The target is non-structural maintenance of chromosomes element 4 from Suillus, possibly one domain of it.

Target sequence: MFLCSVTQIHRIVCEEVIINLFNLVINPHSFGQSVENIYYLTFLINDGVCGMDFTEEGEPVICDSVVCLESCLDDGSRGIDNNCQQMLEFDMATWRRAIEVFNITHSVIPHRL

Starting binder, a nanobody (VHH) numbered sequentially along the chain: QVQLQESGGGLVQAGGSLRLSCAASGRSISTYNVGWFRQAPGKEREFVAAVFASGGRTYYADSVKGRFTISRDNAKNTVFLQMNSLKPEDTAVYYCAGHDPEDYSGSGYLSIYWGKGTQVTVSS

Predicted structure:
């Protein structure tokens, strides 16, 4: 069940093609599940399955590596590892602020009871 | 352990068509997500089109939407890029790249495989 979480997140990213980072990972009904979602996403990014990019407006988005090739893997000269590190520093205050700022009303990754 | 090889490039007049192939050997790419990228001299590599294994979804850069069609033929182990209404600004080396998202869960390491590129030149 939990072992399918990485595959489920990747499937959602592929179905959406490009999806806002916070819309993907934030569960407005559970801080704990939001942290879990971020953890699995950093795994996908670090392994090069997904990438993170920014829109012209500066919005962070996630897509499959065949659309965007940015990853947390580092050749020693890029700051991609910093993006993964910042995602892991997610706390409850940040969670509440992200819900407000991005108007998050539902969880794209299904809520578990 | 998959090797990708592009073919079908060449010289064509503006308004013409070309069909690029990304042929795979070593493993079936039926479960692969595959994308096309291009790079013109002195420019950054840019995304062109992608086809996803799950659901067969496709996605296109705005600059090629409506003119290019990506498709997959699993029997030939090949992904195609049909390029119509070509413009001089489409001139570039075209690369295919892909990975198997299912390989992720079994190995603990995923790789993105790249072809060596095929030149497309569109003359006016």
């Amino acid at each position: 069940m939990f072992l399918c979480s990485v595959t489920q997140i990747h499937r959602i990213v592929c179905e959406e093609v490009i999806i806002n980072l916070f819309n993907l990972v934030i569960n407005p009904h559970s801080f704990g599940q939001s942290v879990e979602n971020i953890y699995y996403l950093t795994f996908l990014i670090n392994d090069g399955v997904c990438g993170m990019d920014f829109t012209e407006e500066g919005e962070p988005v996630i897509c499959d590596s065949v659309v965007c090739l940015e990853s947390c893997l580092d050749d020693g000269s890029r700051g991609i590892d910093n993006n993964c590190q910042q995602m892991l520093e997610f706390d409850m205050a940040t969670w509440r602020r992200a819900i407000e700022v991005f108007n998050i009303t539902h969880s794209v990754i299904p809520h578990r009871l | 352990q998959v090797q990708l090889q592009e073919s079908g490039g060449g010289l064509v007049q503006a308004g013409g068509s070309l069909r690029l192939s990304c042929a795979a050997s070593g493993r079936s790419i039926s479960t692969y997500n595959v994308g096309w990228f291009r790079q013109a001299p002195g420019k950054e590599r840019e995304f062109v089109a992608a086809v996803f294994a799950s659901g067969g979804r496709t996605y296109y850069a705005d600059s090629v939407k409506g003119r290019f069609t990506i498709s997959r033929d699993n029997a030939k182990n090949t992904v195609f890029l049909q390029m119509n209404s070509l413009k001089p600004e489409d001139t570039a080396v075209y690369y295919c790249a892909g990975h198997d998202p299912e390989d992720y869960s079994g190995s603990g390491y995923l790789s993105i495989y790249w072809g060596k590129g095929t030149q497309v030149t569109v003359s006016s």

The structures here are computed, not measured, and so are the outcomes: wherever this document speaks of an effect on binding, it means a computational prediction.

### Candidate 1: Gly98Thr

Does Gly98Thr reduce binding to the target? Yes, it is predicted to reduce it. Gly98 sits in the binder's CDR3, where it only grazes the target's Val66. With threonine there, the model finds no placement of the complex it can trust, so no new contacts can be read. Threonine's extra bulk probably crowds a spot that suits a residue with no side chain.

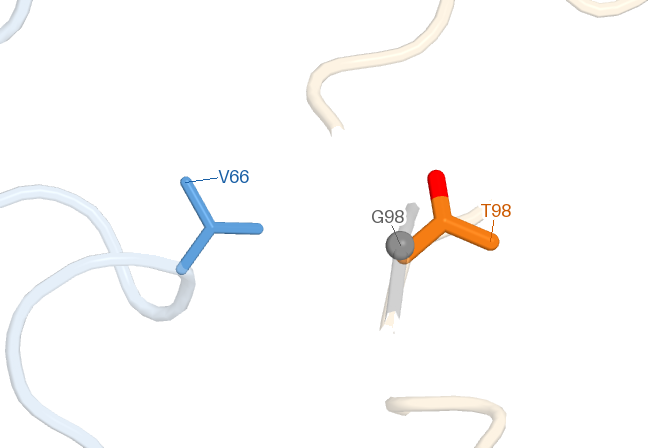
Gly98Thr laid onto the earlier pose, with the old side chain in gray, the new one in orange and the target's Val66 in blue. Each close-up shows one of several predicted models, with close polar atoms joined by dashes; the text goes by what most predictions agree on, which may be fewer bonds.

### Candidate 2: Gly35Arg with Tyr104Phe

In a hypothetical where the current lead, still the starting design, acquires Gly35Arg and Tyr104Phe, which direction would binding move? Downward, most likely, by the prediction. Gly35, in CDR1, lightly brushes the target's Val66; Tyr104, in CDR3, rests against the target's Val6, Leu44 and Asp47. The pair leaves no reliable pose. Arginine brings bulk and charge toward a greasy valine, while phenylalanine gives up only a hydroxyl, but the two effects cannot be separated.

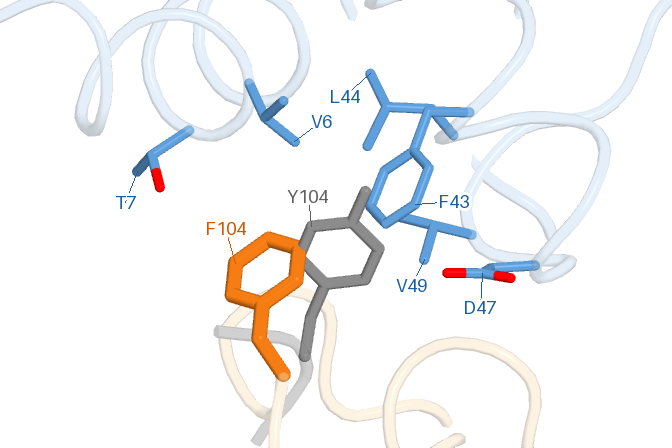
Tyr104Phe laid onto the earlier pose, with the target's Val6, Thr7, Phe43, Leu44, Asp47 and Val49.

### Candidate 3: Arg57Ser with Gly98Tyr

After Arg57Ser and Gly98Tyr, does the binder bind the target more or less avidly? Less avidly, it seems, by the model's estimate. In CDR2, Arg57 lies along the target's Glu15 and hydrogen-bonds to its backbone. Serine is short and uncharged, so it probably cannot replace that contact. Tyrosine at 98 also puts a large ring where glycine only skimmed Val66. The modelled complex is too uncertain to show which change matters more.

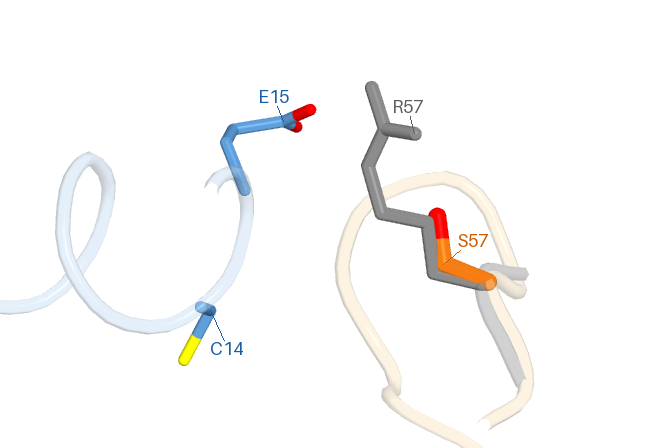
Arg57Ser laid onto the earlier pose, with the target's Cys14 and Glu15.

### Candidate 4: Arg57Lys with His99Ser

Does the variant with Arg57Lys and His99Ser hold on to the target more tightly? Seemingly not; its predicted grip loosens. Lysine keeps the positive charge near the target's Glu15. His99, in CDR3, starts out touching the target's Val49 and hydrogen-bonding to its Asp64 and Ser65; serine is polar but much smaller, and has no ring. That lost size may contribute, though with both residues changed and no dependable pose, neither can be blamed alone.

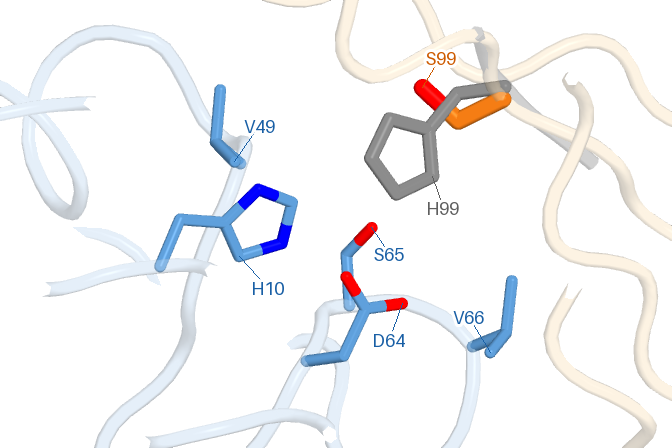
His99Ser laid onto the earlier pose, with the target's His10, Val49, Asp64, Ser65 and Val66.

### Candidate 5: Tyr104Ile

Gain, loss or no change from Tyr104Ile? Loss, by the prediction. This time Tyr104 changes alone. Its ring lies against the target's Val6 and Leu44 and beside Asp47. Isoleucine is greasy enough for the first two, but it has neither an aromatic ring nor a hydroxyl, and the model no longer settles on a pose. Greasiness by itself is probably not enough here.

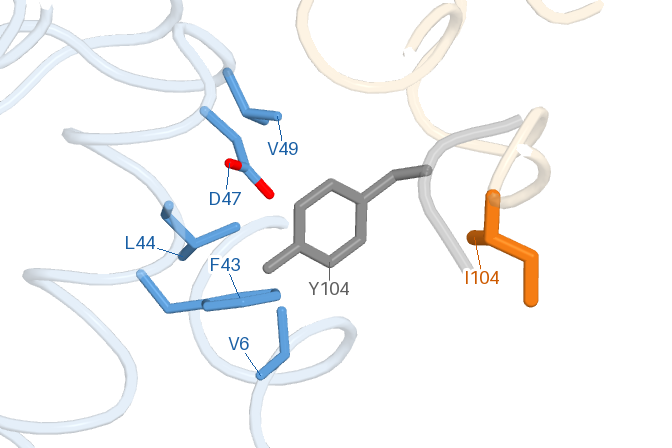
Tyr104Ile laid onto the earlier pose, with the target's Val6, Phe43, Leu44, Asp47 and Val49.

### Candidate 6: Arg57His with Tyr59Asp

Do Arg57His and Tyr59Asp reduce binding to the target? Yes, the model expects them to. Both residues are in CDR2. Arg57 holds the target's Glu15, and Tyr59 covers its Val17, Ile18 and Val67. Aspartate is small and charged, a poor match for three greasy neighbors, and histidine is shorter than arginine. Either could plausibly hurt; no trustworthy pose emerges to divide the blame.

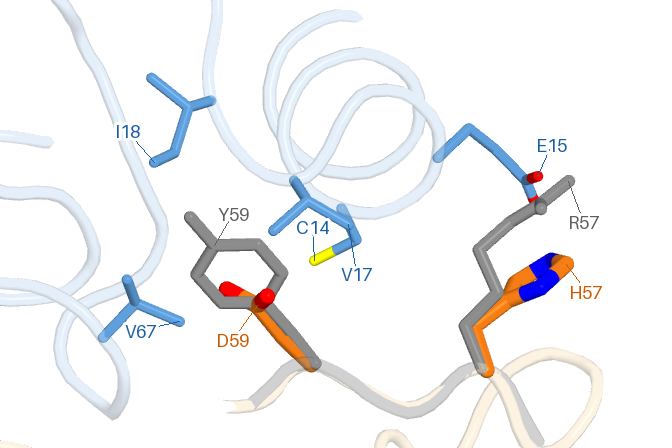
Arg57His and Tyr59Asp laid onto the earlier pose, with the target's Cys14, Glu15, Val17, Ile18 and Val67.

### Candidate 7: Ser105Tyr

In a hypothetical where the current lead acquires Ser105Tyr, which direction would binding move? Upward, most likely, and by a large predicted margin. Ser105, in CDR3, has no lasting contact with the target. Tyrosine there lies against the target's Thr7, His10 and Arg11 and hydrogen-bonds to His10, while His99 lets go of Val49. A large ring with a polar tip probably fills surface that serine leaves uncovered. This candidate becomes the current lead.

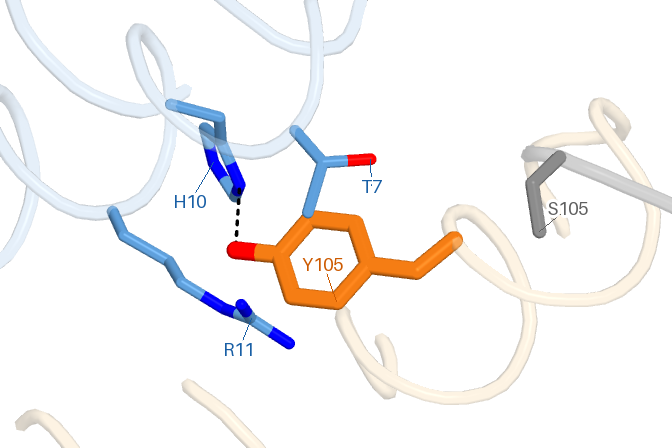
Ser105Tyr, with the target's Thr7, His10 and Arg11.

### Candidate 8: Tyr59Trp with Gly98Ile

After Tyr59Trp and Gly98Ile, does the binder bind the target more or less avidly? Far less avidly, it seems, in the model. Tryptophan keeps an aromatic ring near the target's Val17, Ile18 and Val67, but a bulkier one, without tyrosine's hydroxyl. Isoleucine adds a branched side chain beside Val66. Excess size is a likely problem, though the pose is lost and the two changes stay entangled.

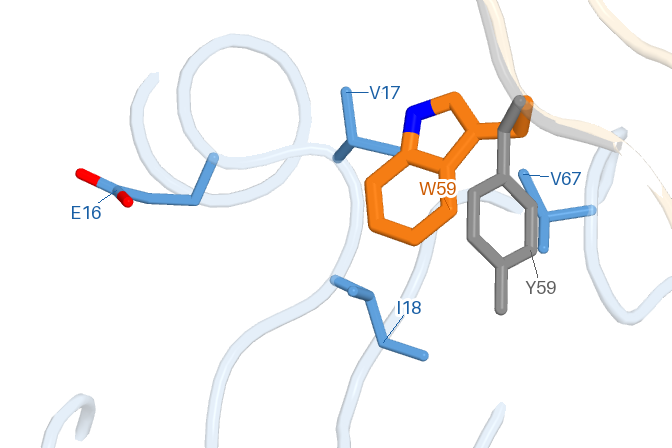
Tyr59Trp laid onto the earlier pose, with the target's Glu16, Val17, Ile18 and Val67.

### Candidate 9: Asp103Tyr

Does the Asp103Tyr variant hold on to the target more tightly? Seemingly yes, by a plain predicted margin. Yet residue 103, in CDR3, has no steady contact with the target either before or after the change. A negative charge gives way to a large aromatic ring, but the contacts do not explain why that helps. The change is carried forward in the new current lead.

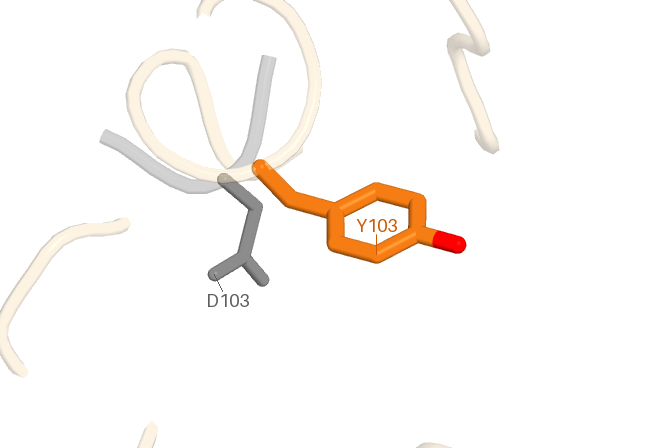
Asp103Tyr, with no target residue close enough to be drawn.

### Candidate 10: Tyr32Phe

Gain, loss or no change from Tyr32Phe? No change, as far as the prediction can tell. Tyr32 is in CDR1 and does not steadily touch the target; nor does phenylalanine. Losing one hydroxyl away from the interface would be expected to matter little. The current lead keeps its tyrosine.

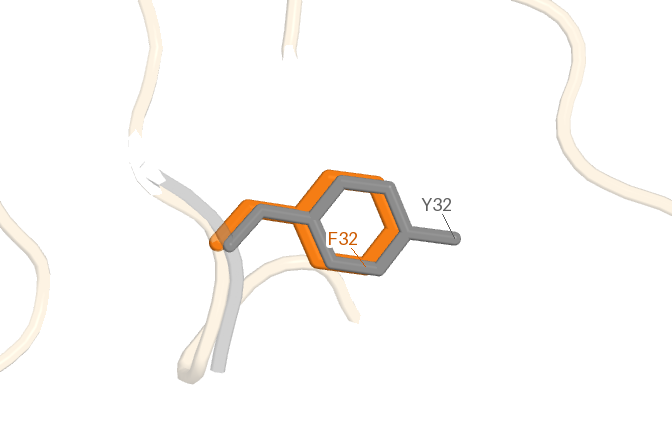
Tyr32Phe, with no target residue close enough to be drawn.

### Candidate 11: His99Asn

Does His99Asn reduce binding to the target? Yes, the prediction says it does. Asparagine keeps the hydrogen bonds to the target's Asp64 and Ser65, so losing them is not the cause. Elsewhere, the binder's Leu110 drops its contact with the target's Gly48. Asparagine is smaller than histidine and has no ring, which may leave this part of CDR3 less well supported.

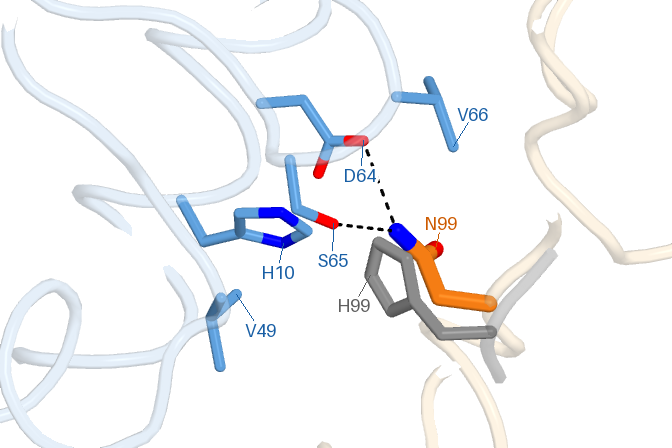
His99Asn, with the target's His10, Val49, Asp64, Ser65 and Val66.

### Candidate 12: Asn33Asp with Tyr105Lys

In a hypothetical where the current lead acquires Asn33Asp and Tyr105Lys, which direction would binding move? Sharply downward, most likely, by the model's reckoning. Asn33, in CDR1, hydrogen-bonds to the target's Asp64 and touches Val66; aspartate would set one negative charge against another. Lysine removes the ring that met the target's Thr7 and His10, and brings a positive charge near Arg11. Both changes look unfavorable, but no firm pose shows their separate shares.

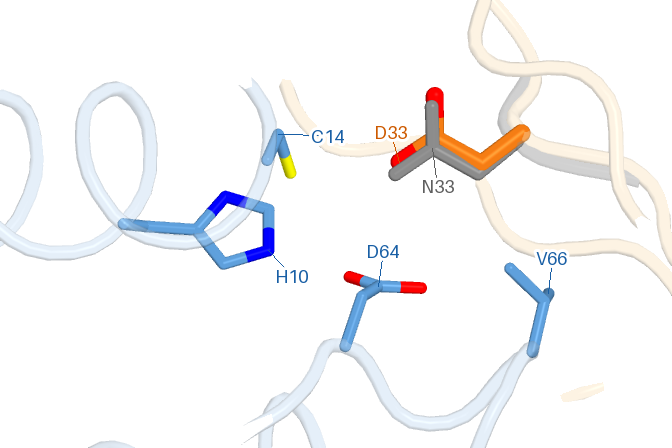
Asn33Asp laid onto the earlier pose, with the target's His10, Cys14, Asp64 and Val66.

### Candidate 13: His99Phe with Tyr105Gly

After His99Phe and Tyr105Gly, does the binder bind the target more or less avidly? Much less avidly, it seems, again as a prediction. Phenylalanine keeps a ring at 99 but cannot hydrogen-bond to the target's Asp64 and Ser65 through its side chain. Glycine strips away all of Tyr105's contact with Thr7 and His10. Each loss is a reasonable suspect, and the model gives no dependable pose.

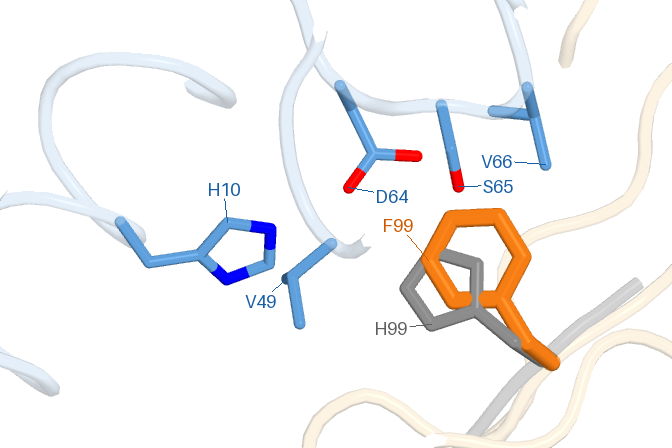
His99Phe laid onto the earlier pose, with the target's His10, Val49, Asp64, Ser65 and Val66.

### Candidate 14: Tyr104Ser

Does the Tyr104Ser variant hold on to the target more tightly? Seemingly not; its predicted grip loosens greatly. In the current lead, Tyr104 lies against the target's Leu44, Asp47 and Val49 and hydrogen-bonds to Asp47. Serine keeps a hydroxyl but makes no steady contact, the binder shifts, and Leu110 loses Val49. The side chain is probably too small to reach what the tyrosine covered.

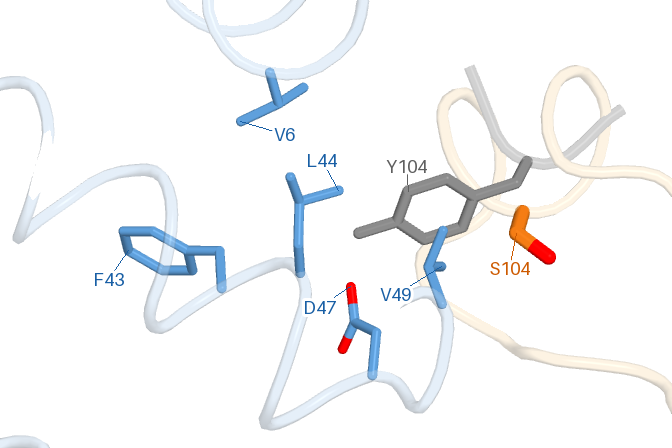
Tyr104Ser, with the target's Val6, Phe43, Leu44, Asp47 and Val49.

### Candidate 15: Phe52Met

Gain, loss or no change from Phe52Met? Loss, and a large one in the prediction. Phe52, in CDR2, touches the target's Cys14, Val17, Asp64, Val66 and Val67. Methionine keeps only Val17. The binder shifts, and new contacts from Asn33 and His99 do not make up for it. Methionine is greasy too, so the flat aromatic ring is probably what counts.

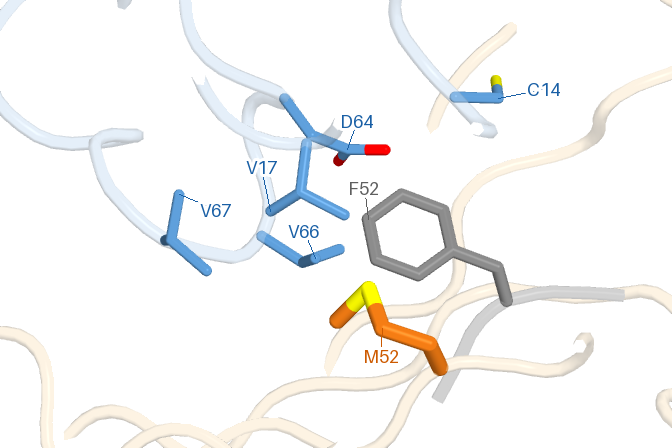
Phe52Met, with the target's Cys14, Val17, Asp64, Val66 and Val67.

### Candidate 16: His99Arg

Does His99Arg reduce binding to the target? Yes, and by a wide predicted margin. Arginine forms a salt bridge with the target's Asp64 and touches Val49, which looks attractive on its own. But the binder shifts: Phe52 loses Val66, Pro101 loses His10 and Tyr104 loses Leu44, while Tyr103 picks up Asp47 and Val49. The longer side chain probably costs more in fit than its charge returns.

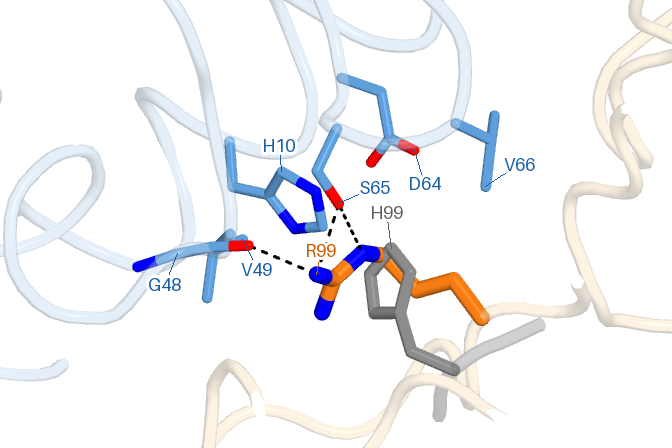
His99Arg, with the target's His10, Gly48, Val49, Asp64, Ser65 and Val66.

### Candidate 17: Phe52Trp with Gly98Ser

In a hypothetical where the current lead acquires Phe52Trp and Gly98Ser, which direction would binding move? Far downward, most likely, according to the model. Tryptophan is aromatic like Phe52 but larger, and may not fit among the target's Cys14, Val17 and Val67. Serine is a small addition at 98, beside Val66. With no reliable pose, the fault cannot be assigned to either.

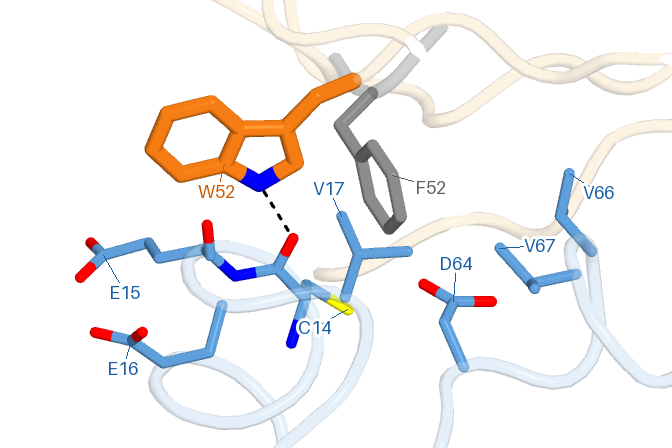
Phe52Trp, with the target's Cys14, Glu15, Glu16, Val17, Asp64, Val66 and Val67.

### Candidate 18: Tyr32Phe with Leu110Phe

After Tyr32Phe and Leu110Phe, does the binder bind the target more or less avidly? More avidly, it seems, by a plain predicted margin. Tyr32Phe alone was flat against this same lead, so the gain points to Leu110Phe, unless the two cooperate. In CDR3, Leu110 touches the target's Gly48 and Val49; the larger phenylalanine also reaches Asp47, probably by covering more surface. His99 gains contact with Asp64, and Tyr104 eases off Asp47. Both changes pass into the current lead.

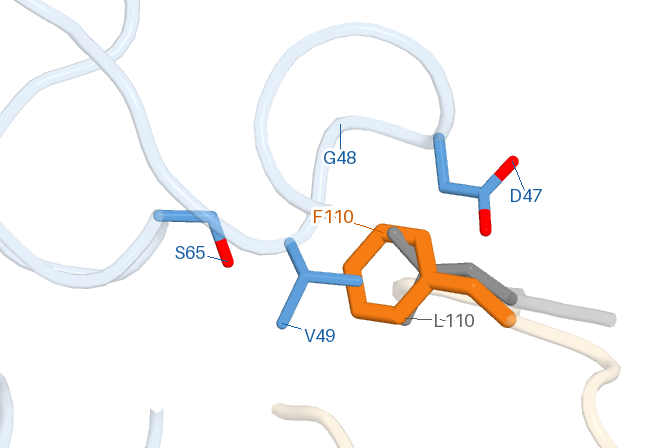
Leu110Phe, with the target's Asp47, Gly48, Val49 and Ser65.

### Candidate 19: Pro101Gly

Does the Pro101Gly variant hold on to the target more tightly? Seemingly not; its predicted grip loosens greatly. Pro101, in CDR3, rests against the target's His10. Glycine loses that contact and merely skirts Asp47, the binder shifts, and His99 drops its hydrogen bond to Ser65. Glycine is more flexible than proline, so the loop may lose its shape as well as a contact. The current lead stands.

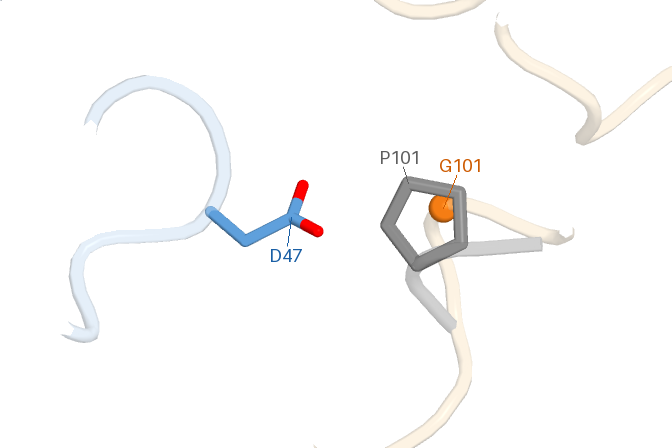
Pro101Gly, with the old binder laid onto the new pose and the target's Asp47 shown.

### The final design

The best design overall carries Tyr32Phe, Asp103Tyr, Ser105Tyr and Leu110Phe, and is predicted to bind far better than the starting one.

Final binder: QVQLQESGGGLVQAGGSLRLSCAASGRSISTFNVGWFRQAPGKEREFVAAVFASGGRTYYADSVKGRFTISRDNAKNTVFLQMNSLKPEDTAVYYCAGHDPEYYYGSGYFSIYWGKGTQVTVSS

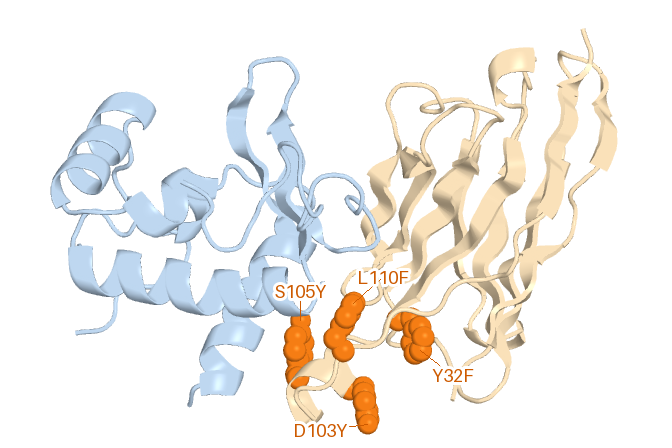
The whole final complex, with the target in pale blue, the binder in pale orange and the side chains that differ from the start as orange spheres.

### What this target wants from a binder

The predictions favor aromatic side chains over the target's greasy patches. Phe52 belongs among Cys14, Val17 and Val67: methionine fails alone, and tryptophan fails in company. Tyr104 needs both ring and hydroxyl near Leu44, Val49 and Asp47, since isoleucine and serine each fall short; phenylalanine's failure there is clouded by a partner. Tyr105 is the clearest addition, covering Thr7, His10 and Arg11, and Phe110 probably helps beside Gly48 and Val49.

Polar contacts need the right shape too. His99 suits Asp64 and Ser65 better than asparagine or arginine, even though both of those keep a polar link to Asp64. Asn33 also serves Asp64, where a negative charge is best avoided. Arg57 at Glu15 and Tyr59 over Val17, Ile18 and Val67 look worth keeping, though their replacements were only tried alongside other changes.

Keep Gly98 bare and Pro101 in place. Tyr103 is favored as well, for reasons the contacts do not reveal.